The target is small ubiquitin-related modifier (SUMO), a compact protein that cells attach to other proteins to regulate them.

Target sequence: MSNVYILHSLISPFFTLLLLFQEGVKTENDHINLKVAGQDGSVVQFKIKRHTPLSKLMKAYCERQGLSIRQIRFRFDGQPINETDTPAQLEMEDEDTIDVFQQQTGGFC

The binder is a nanobody of 119 residues, numbered sequentially along its chain and not by an antibody convention.

Starting sequence: QVQLVESGGGLVQAGGSLRLSCAASGIIFSDADFGWYRQAPGKERELVAGIYISDDIEYYADSVKGRFTISRDNAKNTVYLQMNSLKPEDTAVYYCAADEEGSTKYKYWGQGTQVTVSS

Here is the predicted structure of the unmutated complex.
């Protein structure tokens, strides 16, 4: 008796639905690794869930680096990261890089 | 009075696994940040892994990435370090450290648990 019979019966439409329920409980992409690159050449690596707001990662980065979040800006693919953005919403992949820039001091003239 | 108690250390062969536990008391666990540090004889203490409980964000040293996993059990106020594919260079005293807020320094430290990996 081989596993071939079990696999064949397991691809029925109803088994496929049951397998999707089990796969829905198991999220293989629960965390991704992101690099946060500072202008000083520093890189800090973090693991974050794909649906966690990136504002939480930015706060963790500031705490680790001893920075104020209002003194810096974060960009991904050249675009600003908003407080409610998630890795999933921005379609981030594993090992993607977030760039950190200093907030311009001096403000408006 | 915050107390951090590490356990789960011991002697293990290279390629083996251990799970360290850090039981925390006297701290608001849901708001805490935890780090695992290690110190080998004659070396500086180094950060191994950390977790921000409220943010569910993890970080790892490059030397343990892919081999070590930090996790928590909020009901037991306990943080774990699952150490797989252990190497002799992982031999050290492992310390749990914690802080209650977004501080850049950990205020509270455990006494440590020895991990020895034989070849």
């Amino acid at each position: 008796m081989s596993n071939v019979y079990i696999l064949h019966s397991l691809i029925s439409p109803f088994f496929t639905l049951l397998l999707l329920f089990q796969e829905g409980v198991k999220t293989e992409n629960d965390h991704i690794n992101l690099k946060v690159a500072g202008q000083d050449g520093s890189v800090v690596q973090f693991k974050i869930k794909r649906h966690t707001p990136l504002s939480k990662l930015m706060k963790a980065y500031c705490e680790r680096q001893g920075l104020s979040i209002r003194q810096i800006r974060f960009r991904f693919d050249g675009q600003p990261i908003n407080e409610t953005d998630t890795p999933a919403q921005l379609e981030m992949e594993d090992e993607d890089t977030i760039d950190v820039f200093q907030q311009q001091t001096g403000g408006f003239c | 009075q915050v107390q951090l108690v590490e356990s789960g250390g011991g002697l293990v062969q290279a390629g083996g696994s251990l799970r360290l536990s850090c039981a925390a008391s006297g701290i608001i666990f849901s708001d805490a940040d935890f780090g695992w540090y290690r110190q080998a004889p004659g070396k500086e203490r180094e950060l191994v892994a950390g977790i921000y409980i409220s943010d569910d964000i993890e970080y790892y040293a490059d030397s343990v990435k892919g081999r070590f996993t930090i996790s928590r059990d909020n009901a037991k106020n306990t943080v774990y370090l699952q150490m797989n594919s252990l190497k002799p260079e992982d031999t050290a005293v492992y310390y749990c450290a914690a802080d209650e807020e977004g501080s850049t320094k950990y205020k509270y430290w455990g006494q440590g648990t020895q991990v020895t990996v034989s070849s």

The site on the target combines strand residues, chiefly Val43 to Lys49, with a helix bearing Lys56, Ala60, Glu63 and Arg64. The nanobody initially meets it mostly through its CDR2 loop. All structures and effects here are computed, not measured, and come from comparing how favorable the predicted interfaces are. Each mutant is built on and judged against the incumbent, the best design so far, which at first is the starting sequence.

The first mutant carries p.Asp55Met in CDR2, where the aspartate rests against the target's Lys56. It is neither a better nor a poorer predicted binder, and is set aside. Methionine keeps that contact, suggesting that the negative charge is dispensable here. Nearby, binder Asp56 gains a hydrogen bond to target His31 and binder Tyr60 a backbone bond to target Gln45, with no net benefit.

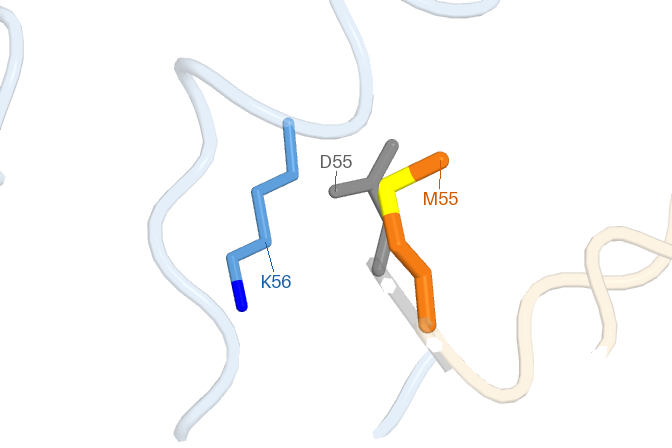
The p.Asp55Met substitution beside target Lys56, with the old side chain gray, the new one orange and the target blue. The close-ups each come from a single predicted structure, whose polar contacts are dashed; the text follows the consensus of the predictions, so the two can differ.

Next, p.Tyr52Phe in CDR2 is paired with p.Thr104Glu in CDR3. The tyrosine lies against the target's Ala60 and the threonine against its Glu63. The result is a poorer predicted binder, for which no reliable binding position emerges. A new carboxylate beside Glu63 could be repelled, but the loss of the tyrosine hydroxyl may also matter.

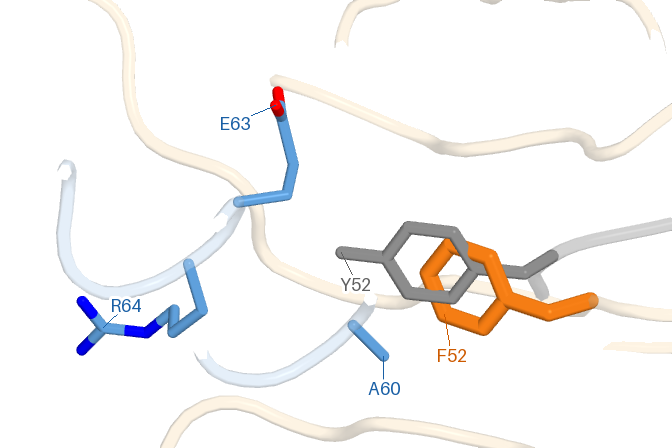
The p.Tyr52Phe substitution with target Ala60, Glu63 and Arg64.

Two CDR2 substitutions, p.Asp55Thr and p.Tyr59Lys, replace the aspartate touching target Lys56 and the ring lying against target Phe46 and Arg64. This mutant is a far poorer predicted binder, and its placement on the target is uncertain. Lysine would bring a positive charge close to Arg64, a plausible cause, although the threonine cannot be excluded.

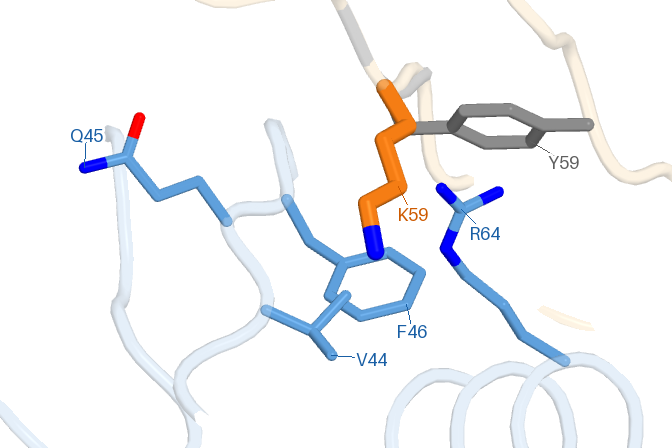
The p.Tyr59Lys substitution, laid onto the earlier design's pose, with target Val44, Gln45, Phe46 and Arg64.

On its own, p.Thr104Gly removes the CDR3 side chain that presses against target Glu63. A better predicted binder results, and it becomes the incumbent. Glycine only grazes Glu63, which now accepts a hydrogen bond from binder Tyr52. Binder Asp56 gains a hydrogen bond to target His31 and loses its salt bridge with target Lys49. The branched threonine may have been crowding the helix.

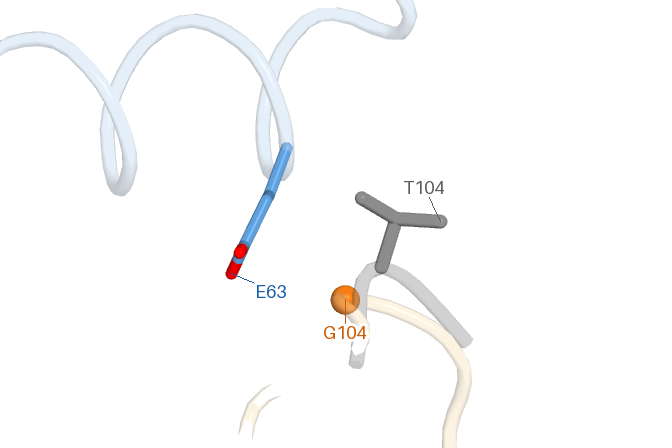
The p.Thr104Gly substitution near target Glu63, with the old binder laid onto the new pose.

The substitution p.Asp56Pro alters that same CDR2 aspartate, which bonds to the target's His31 and leans on its Lys49. It yields a far poorer predicted binder with no dependable docking geometry. Proline cannot make the side-chain hydrogen bond, and its ring restricts the backbone, so it may distort the loop that carries much of the interface.

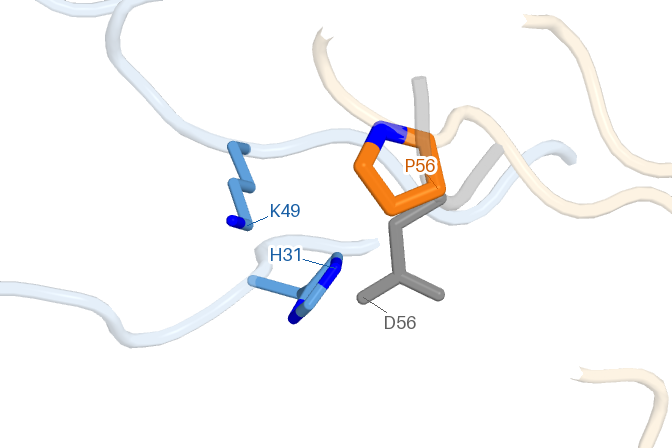
The p.Asp56Pro substitution with target His31 and Lys49.

In CDR1, p.Asp33Glu lengthens a side chain that has no consistent contact with the target in the incumbent. The mutant is a far better predicted binder and takes over as incumbent. Glutamate forms a salt bridge with target Arg64, despite also lying near the like charge of target Glu63. One extra methylene apparently gives the carboxylate the reach it needs.

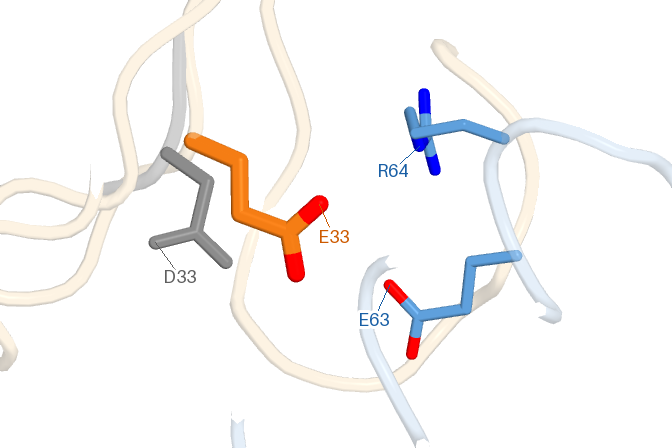
The p.Asp33Glu substitution with target Glu63 and Arg64.

Two CDR2 rings are exchanged together in p.Tyr52Leu and p.Tyr59Ser. The first touches target Ala60 and bonds to Glu63, while the second lies against target Phe46 and Arg64. Predicted binding is comparable, so the incumbent stays. Leucine makes no lasting contact, but serine still touches Phe46 and hydrogen-bonds to Arg64, as does the backbone of binder Leu47. These bonds may offset losses that include the salt bridge from binder Glu33.

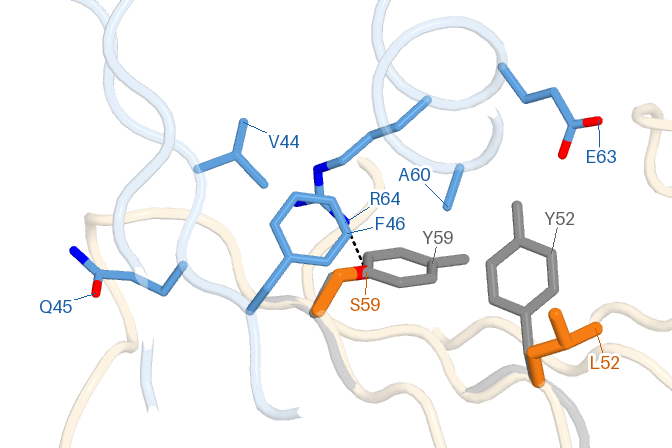
The p.Tyr59Ser and p.Tyr52Leu substitutions with target Val44, Gln45, Phe46, Ala60, Glu63 and Arg64.

With p.Glu101Tyr, a CDR3 residue that does not regularly meet the target becomes aromatic. The mutant is an equivalent predicted binder and is not retained. Tyrosine finds no partner either, which probably explains why so large a chemical change matters so little.

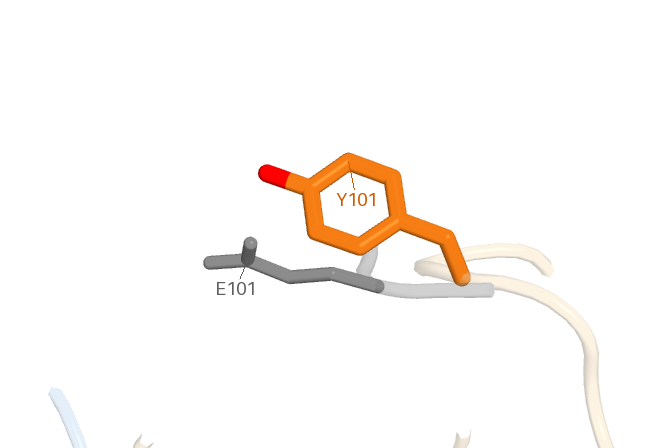
The p.Glu101Tyr substitution, with no target residue close enough to be drawn.

The substitution p.Gly104Ala adds a methyl group where the binder's glycine skims target Glu63 and Arg64. Predicted binding hardly moves, and glycine is kept. Alanine brushes the same two residues, so there seems to be room for a small side chain but little for it to gain.

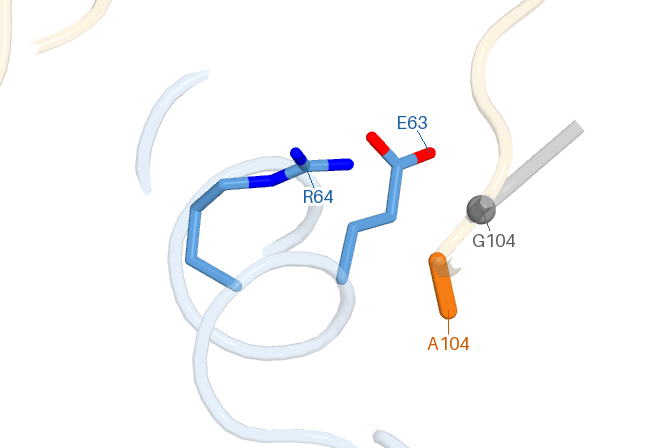
The p.Gly104Ala substitution with target Glu63 and Arg64.

A charge reversal, p.Glu58Arg, affects a CDR2 residue that pairs backbone to backbone with target Lys47 and also lies alongside it. This makes a far poorer predicted binder. The backbone hydrogen bond survives, but arginine puts a positive charge next to that lysine, and binder Asp56 loses touch with target Lys49. Electrostatic repulsion is the likely cause.

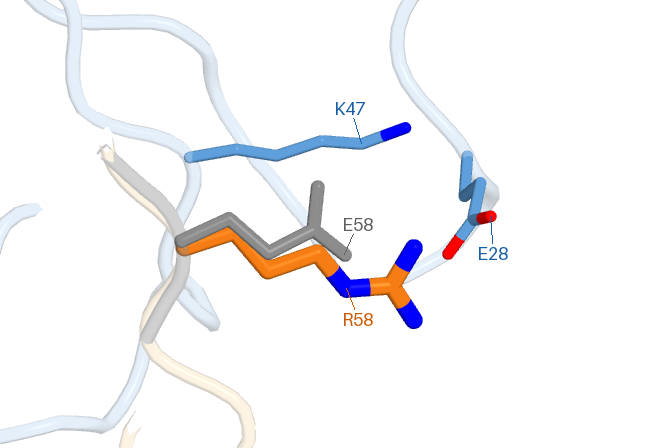
The p.Glu58Arg substitution with target Glu28 and Lys47.

Another mutant combines p.Tyr52Ile in CDR2 with p.Tyr106Phe in CDR3. Binder Tyr52 contacts target Ala60 and bonds to Glu63, while binder Tyr106 both rests on and hydrogen-bonds to target Arg64. The pair gives a better predicted binder, and both substitutions pass into the new incumbent. Isoleucine just reaches Ala60, and phenylalanine keeps a ring against Arg64. Both hydroxyl bonds are evidently expendable, but the contacts do not explain the gain, and neither substitution can be credited alone.

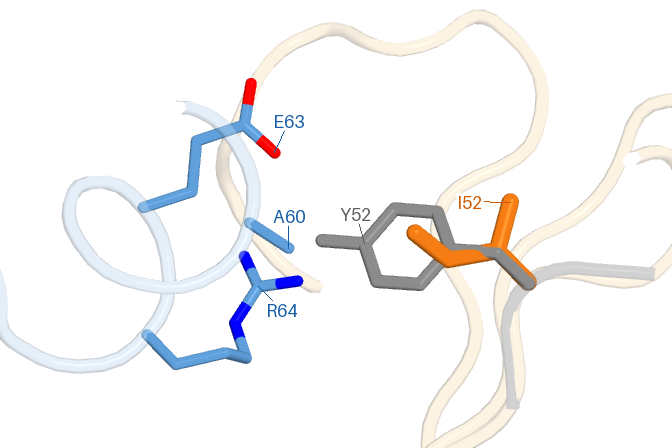
The p.Tyr52Ile substitution with target Ala60, Glu63 and Arg64.

In p.Glu58Tyr, a neutral ring replaces the binder glutamate that runs beside target Lys47 and bonds to its backbone. The mutant is on a par with the incumbent as a predicted binder, and glutamate stays. Tyrosine preserves the backbone bond and lies against both Lys47 and target His31. Taken with the arginine result, this suggests that avoiding a positive charge matters more than supplying a negative one.

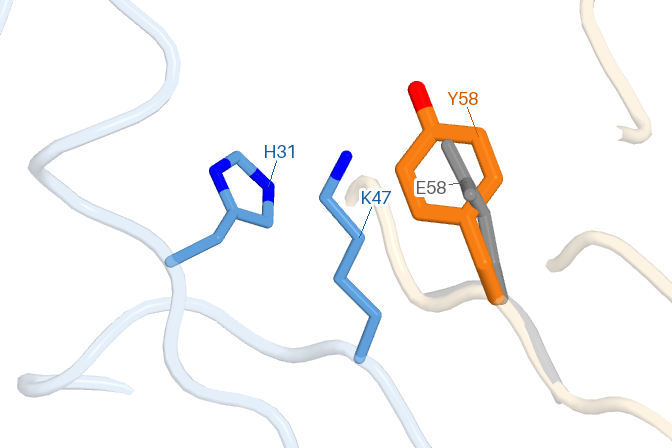
The p.Glu58Tyr substitution with target His31 and Lys47.

The CDR3 substitutions p.Gly104Ser and p.Phe106Val both concern target Arg64, which in the incumbent bonds to the glycine backbone and supports the phenylalanine ring. Together they produce a poorer predicted binder. Serine makes only glancing contact with target Glu63, and valine has no stable partner. Losing both holds on Arg64 probably accounts for the decline, though their shares cannot be separated.

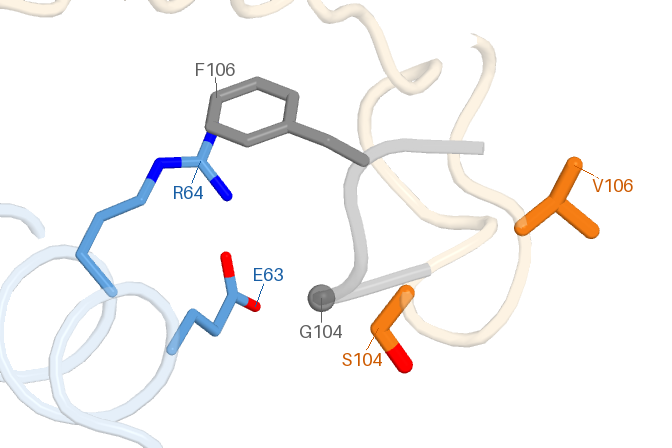
The p.Gly104Ser and p.Phe106Val substitutions with target Glu63 and Arg64.

In CDR2, p.Asp56Gly removes the side chain that meets target His31 and Lys49, while p.Tyr59Leu replaces the ring on target Phe46 and Arg64. The outcome is a far poorer predicted binder. The modelled nanobody adopts a different pose, with glycine making no regular contact and leucine against target Pro13, Phe14 and Leu17. A more flexible loop and the missing ring may each weaken the original arrangement.

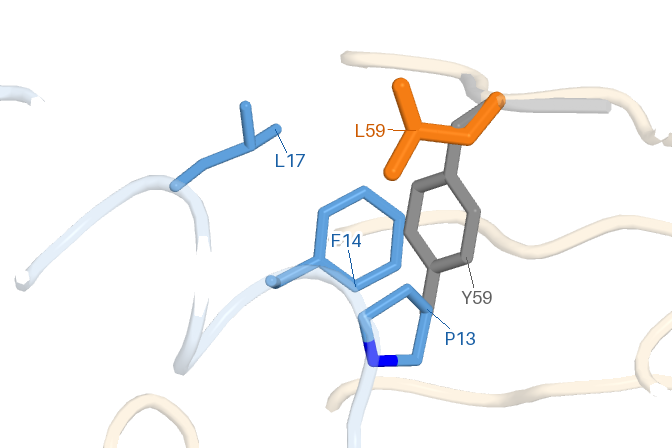
The p.Tyr59Leu substitution with target Pro13, Phe14 and Leu17, the old binder being laid onto the new pose.

The substitution p.Gly104Pro stiffens CDR3 at the residue whose backbone bonds to target Arg64. As a predicted binder the mutant is about level with the incumbent, which remains in place. Proline keeps the bond, and neighboring binder Ser103 adds another from its backbone. Since alanine is also tolerated, the flexibility of glycine does not appear to be essential.

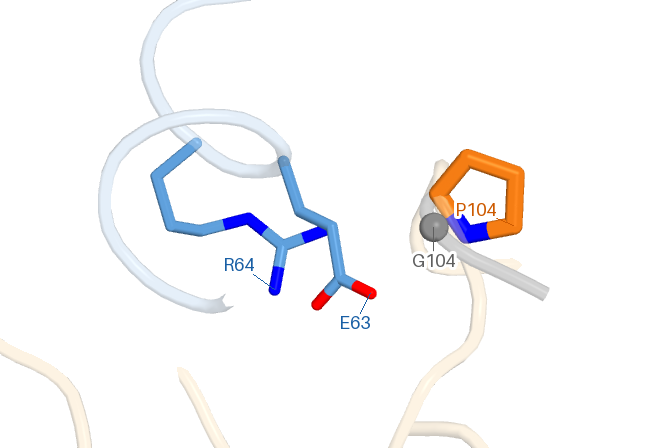
The p.Gly104Pro substitution with target Glu63 and Arg64.

The pair p.Asp56Ser and p.Tyr59Glu again changes the CDR2 residues that engage target His31 and Lys49 on one side and target Phe46 and Arg64 on the other. It is a far poorer predicted binder. Glutamate touches target Val44, Phe46 and Arg64 and forms a salt bridge with the arginine, but serine contacts its neighbors only lightly, and binder Gly104 loses its bond to Arg64. The new salt bridge may disturb the existing hold on that residue, although either substitution could be responsible.

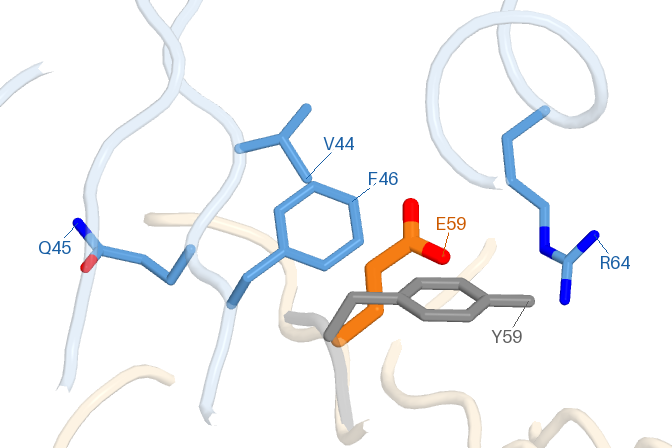
The p.Tyr59Glu substitution with target Val44, Gln45, Phe46 and Arg64.

Alone, p.Asp56Thr exchanges the binder aspartate that bonds to target His31 and rests on Lys49. Predicted binding is essentially unchanged, and aspartate is retained. Threonine merely skims target His31 and Lys47, while binder Asp55 gains contact with target Thr52 and binder Glu101 forms a salt bridge with target Lys56. These gains may compensate. The tolerance also suggests that proline's effect here involves more than the lost hydrogen bond.

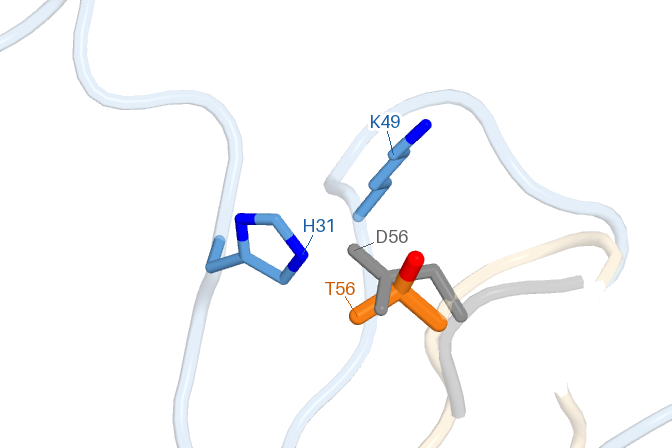
The p.Asp56Thr substitution with target His31 and Lys49.

In CDR3, p.Lys105Tyr replaces a lysine at the very fringe of target Arg64. The mutant is no better or poorer a predicted binder, and is not carried forward. Tyrosine's contact is equally faint, so the position seems too peripheral for charge or shape to count for much.

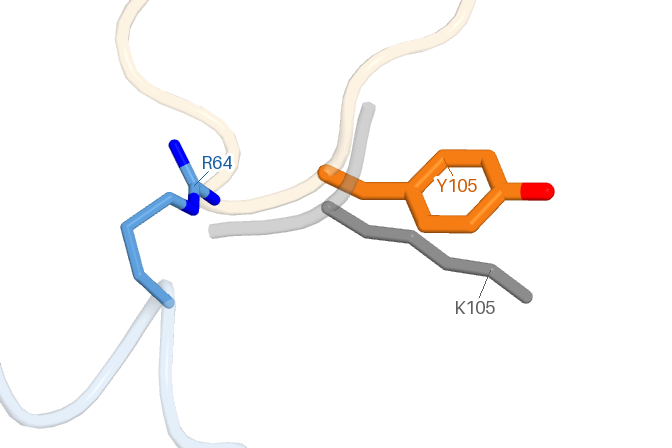
The p.Lys105Tyr substitution near target Arg64.

With p.Phe106Gln, a flexible polar side chain replaces the binder ring lying against target Arg64. A poorer predicted binder results. Glutamine makes no persistent contact, and the backbone bond from binder Gly104 to Arg64 disappears too. This single change supports the idea that a flat aromatic face suits the arginine and helps hold CDR3 beside it.

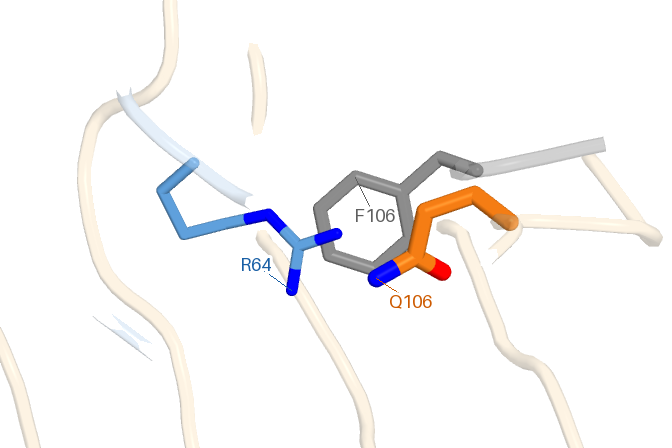
The p.Phe106Gln substitution near target Arg64.

The best design overall is therefore the incumbent carrying p.Asp33Glu, p.Tyr52Ile, p.Thr104Gly and p.Tyr106Phe. It is a far better predicted binder than the starting nanobody, and its interface is modelled with confidence.

Final sequence: QVQLVESGGGLVQAGGSLRLSCAASGIIFSDAEFGWYRQAPGKERELVAGIIISDDIEYYADSVKGRFTISRDNAKNTVYLQMNSLKPEDTAVYYCAADEEGSGKFKYWGQGTQVTVSS

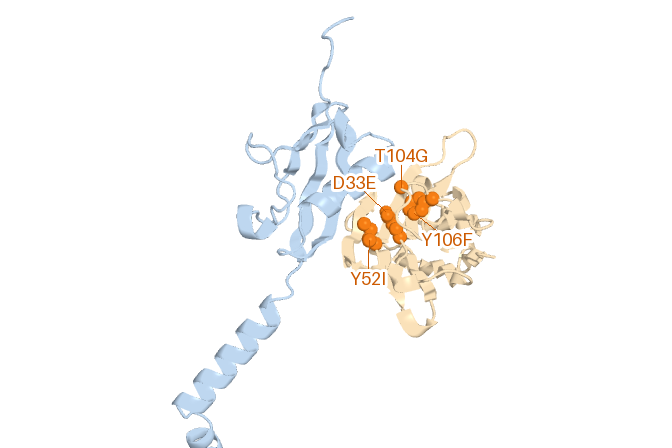
The whole final complex, with the target pale blue, the binder pale orange and the side chains that differ from the start as orange spheres.

The predictions favor a binder that surrounds the target's Arg64 while pairing with its strand. Around the arginine, they favor glutamate at binder position 33, long enough for a salt bridge, and an aromatic ring at 106, where glutamine does worse. Position 104 suits a compact residue whose backbone can approach the helix: glycine improves on threonine, and alanine or proline serves about as well. Isoleucine suits position 52, though its benefit is seen only together with Phe106.

Along the strand, binder residues 58 and 60 make backbone hydrogen bonds to target Lys47 and Gln45, while binder Ile57 and Tyr59 cover target Phe46. Position 58 accepts glutamate or tyrosine, and position 56 aspartate or threonine. Tyrosine is the best-supported choice at 59, since serine only breaks even and lysine, leucine and glutamate all occur in far poorer predicted binders, each with a second substitution. Positions 55, 101 and 105 tolerate the single changes tried. The predictions argue most clearly against a positive charge facing the target's Lys47, proline at binder position 56, and giving up the ring at 106 that lies against Arg64.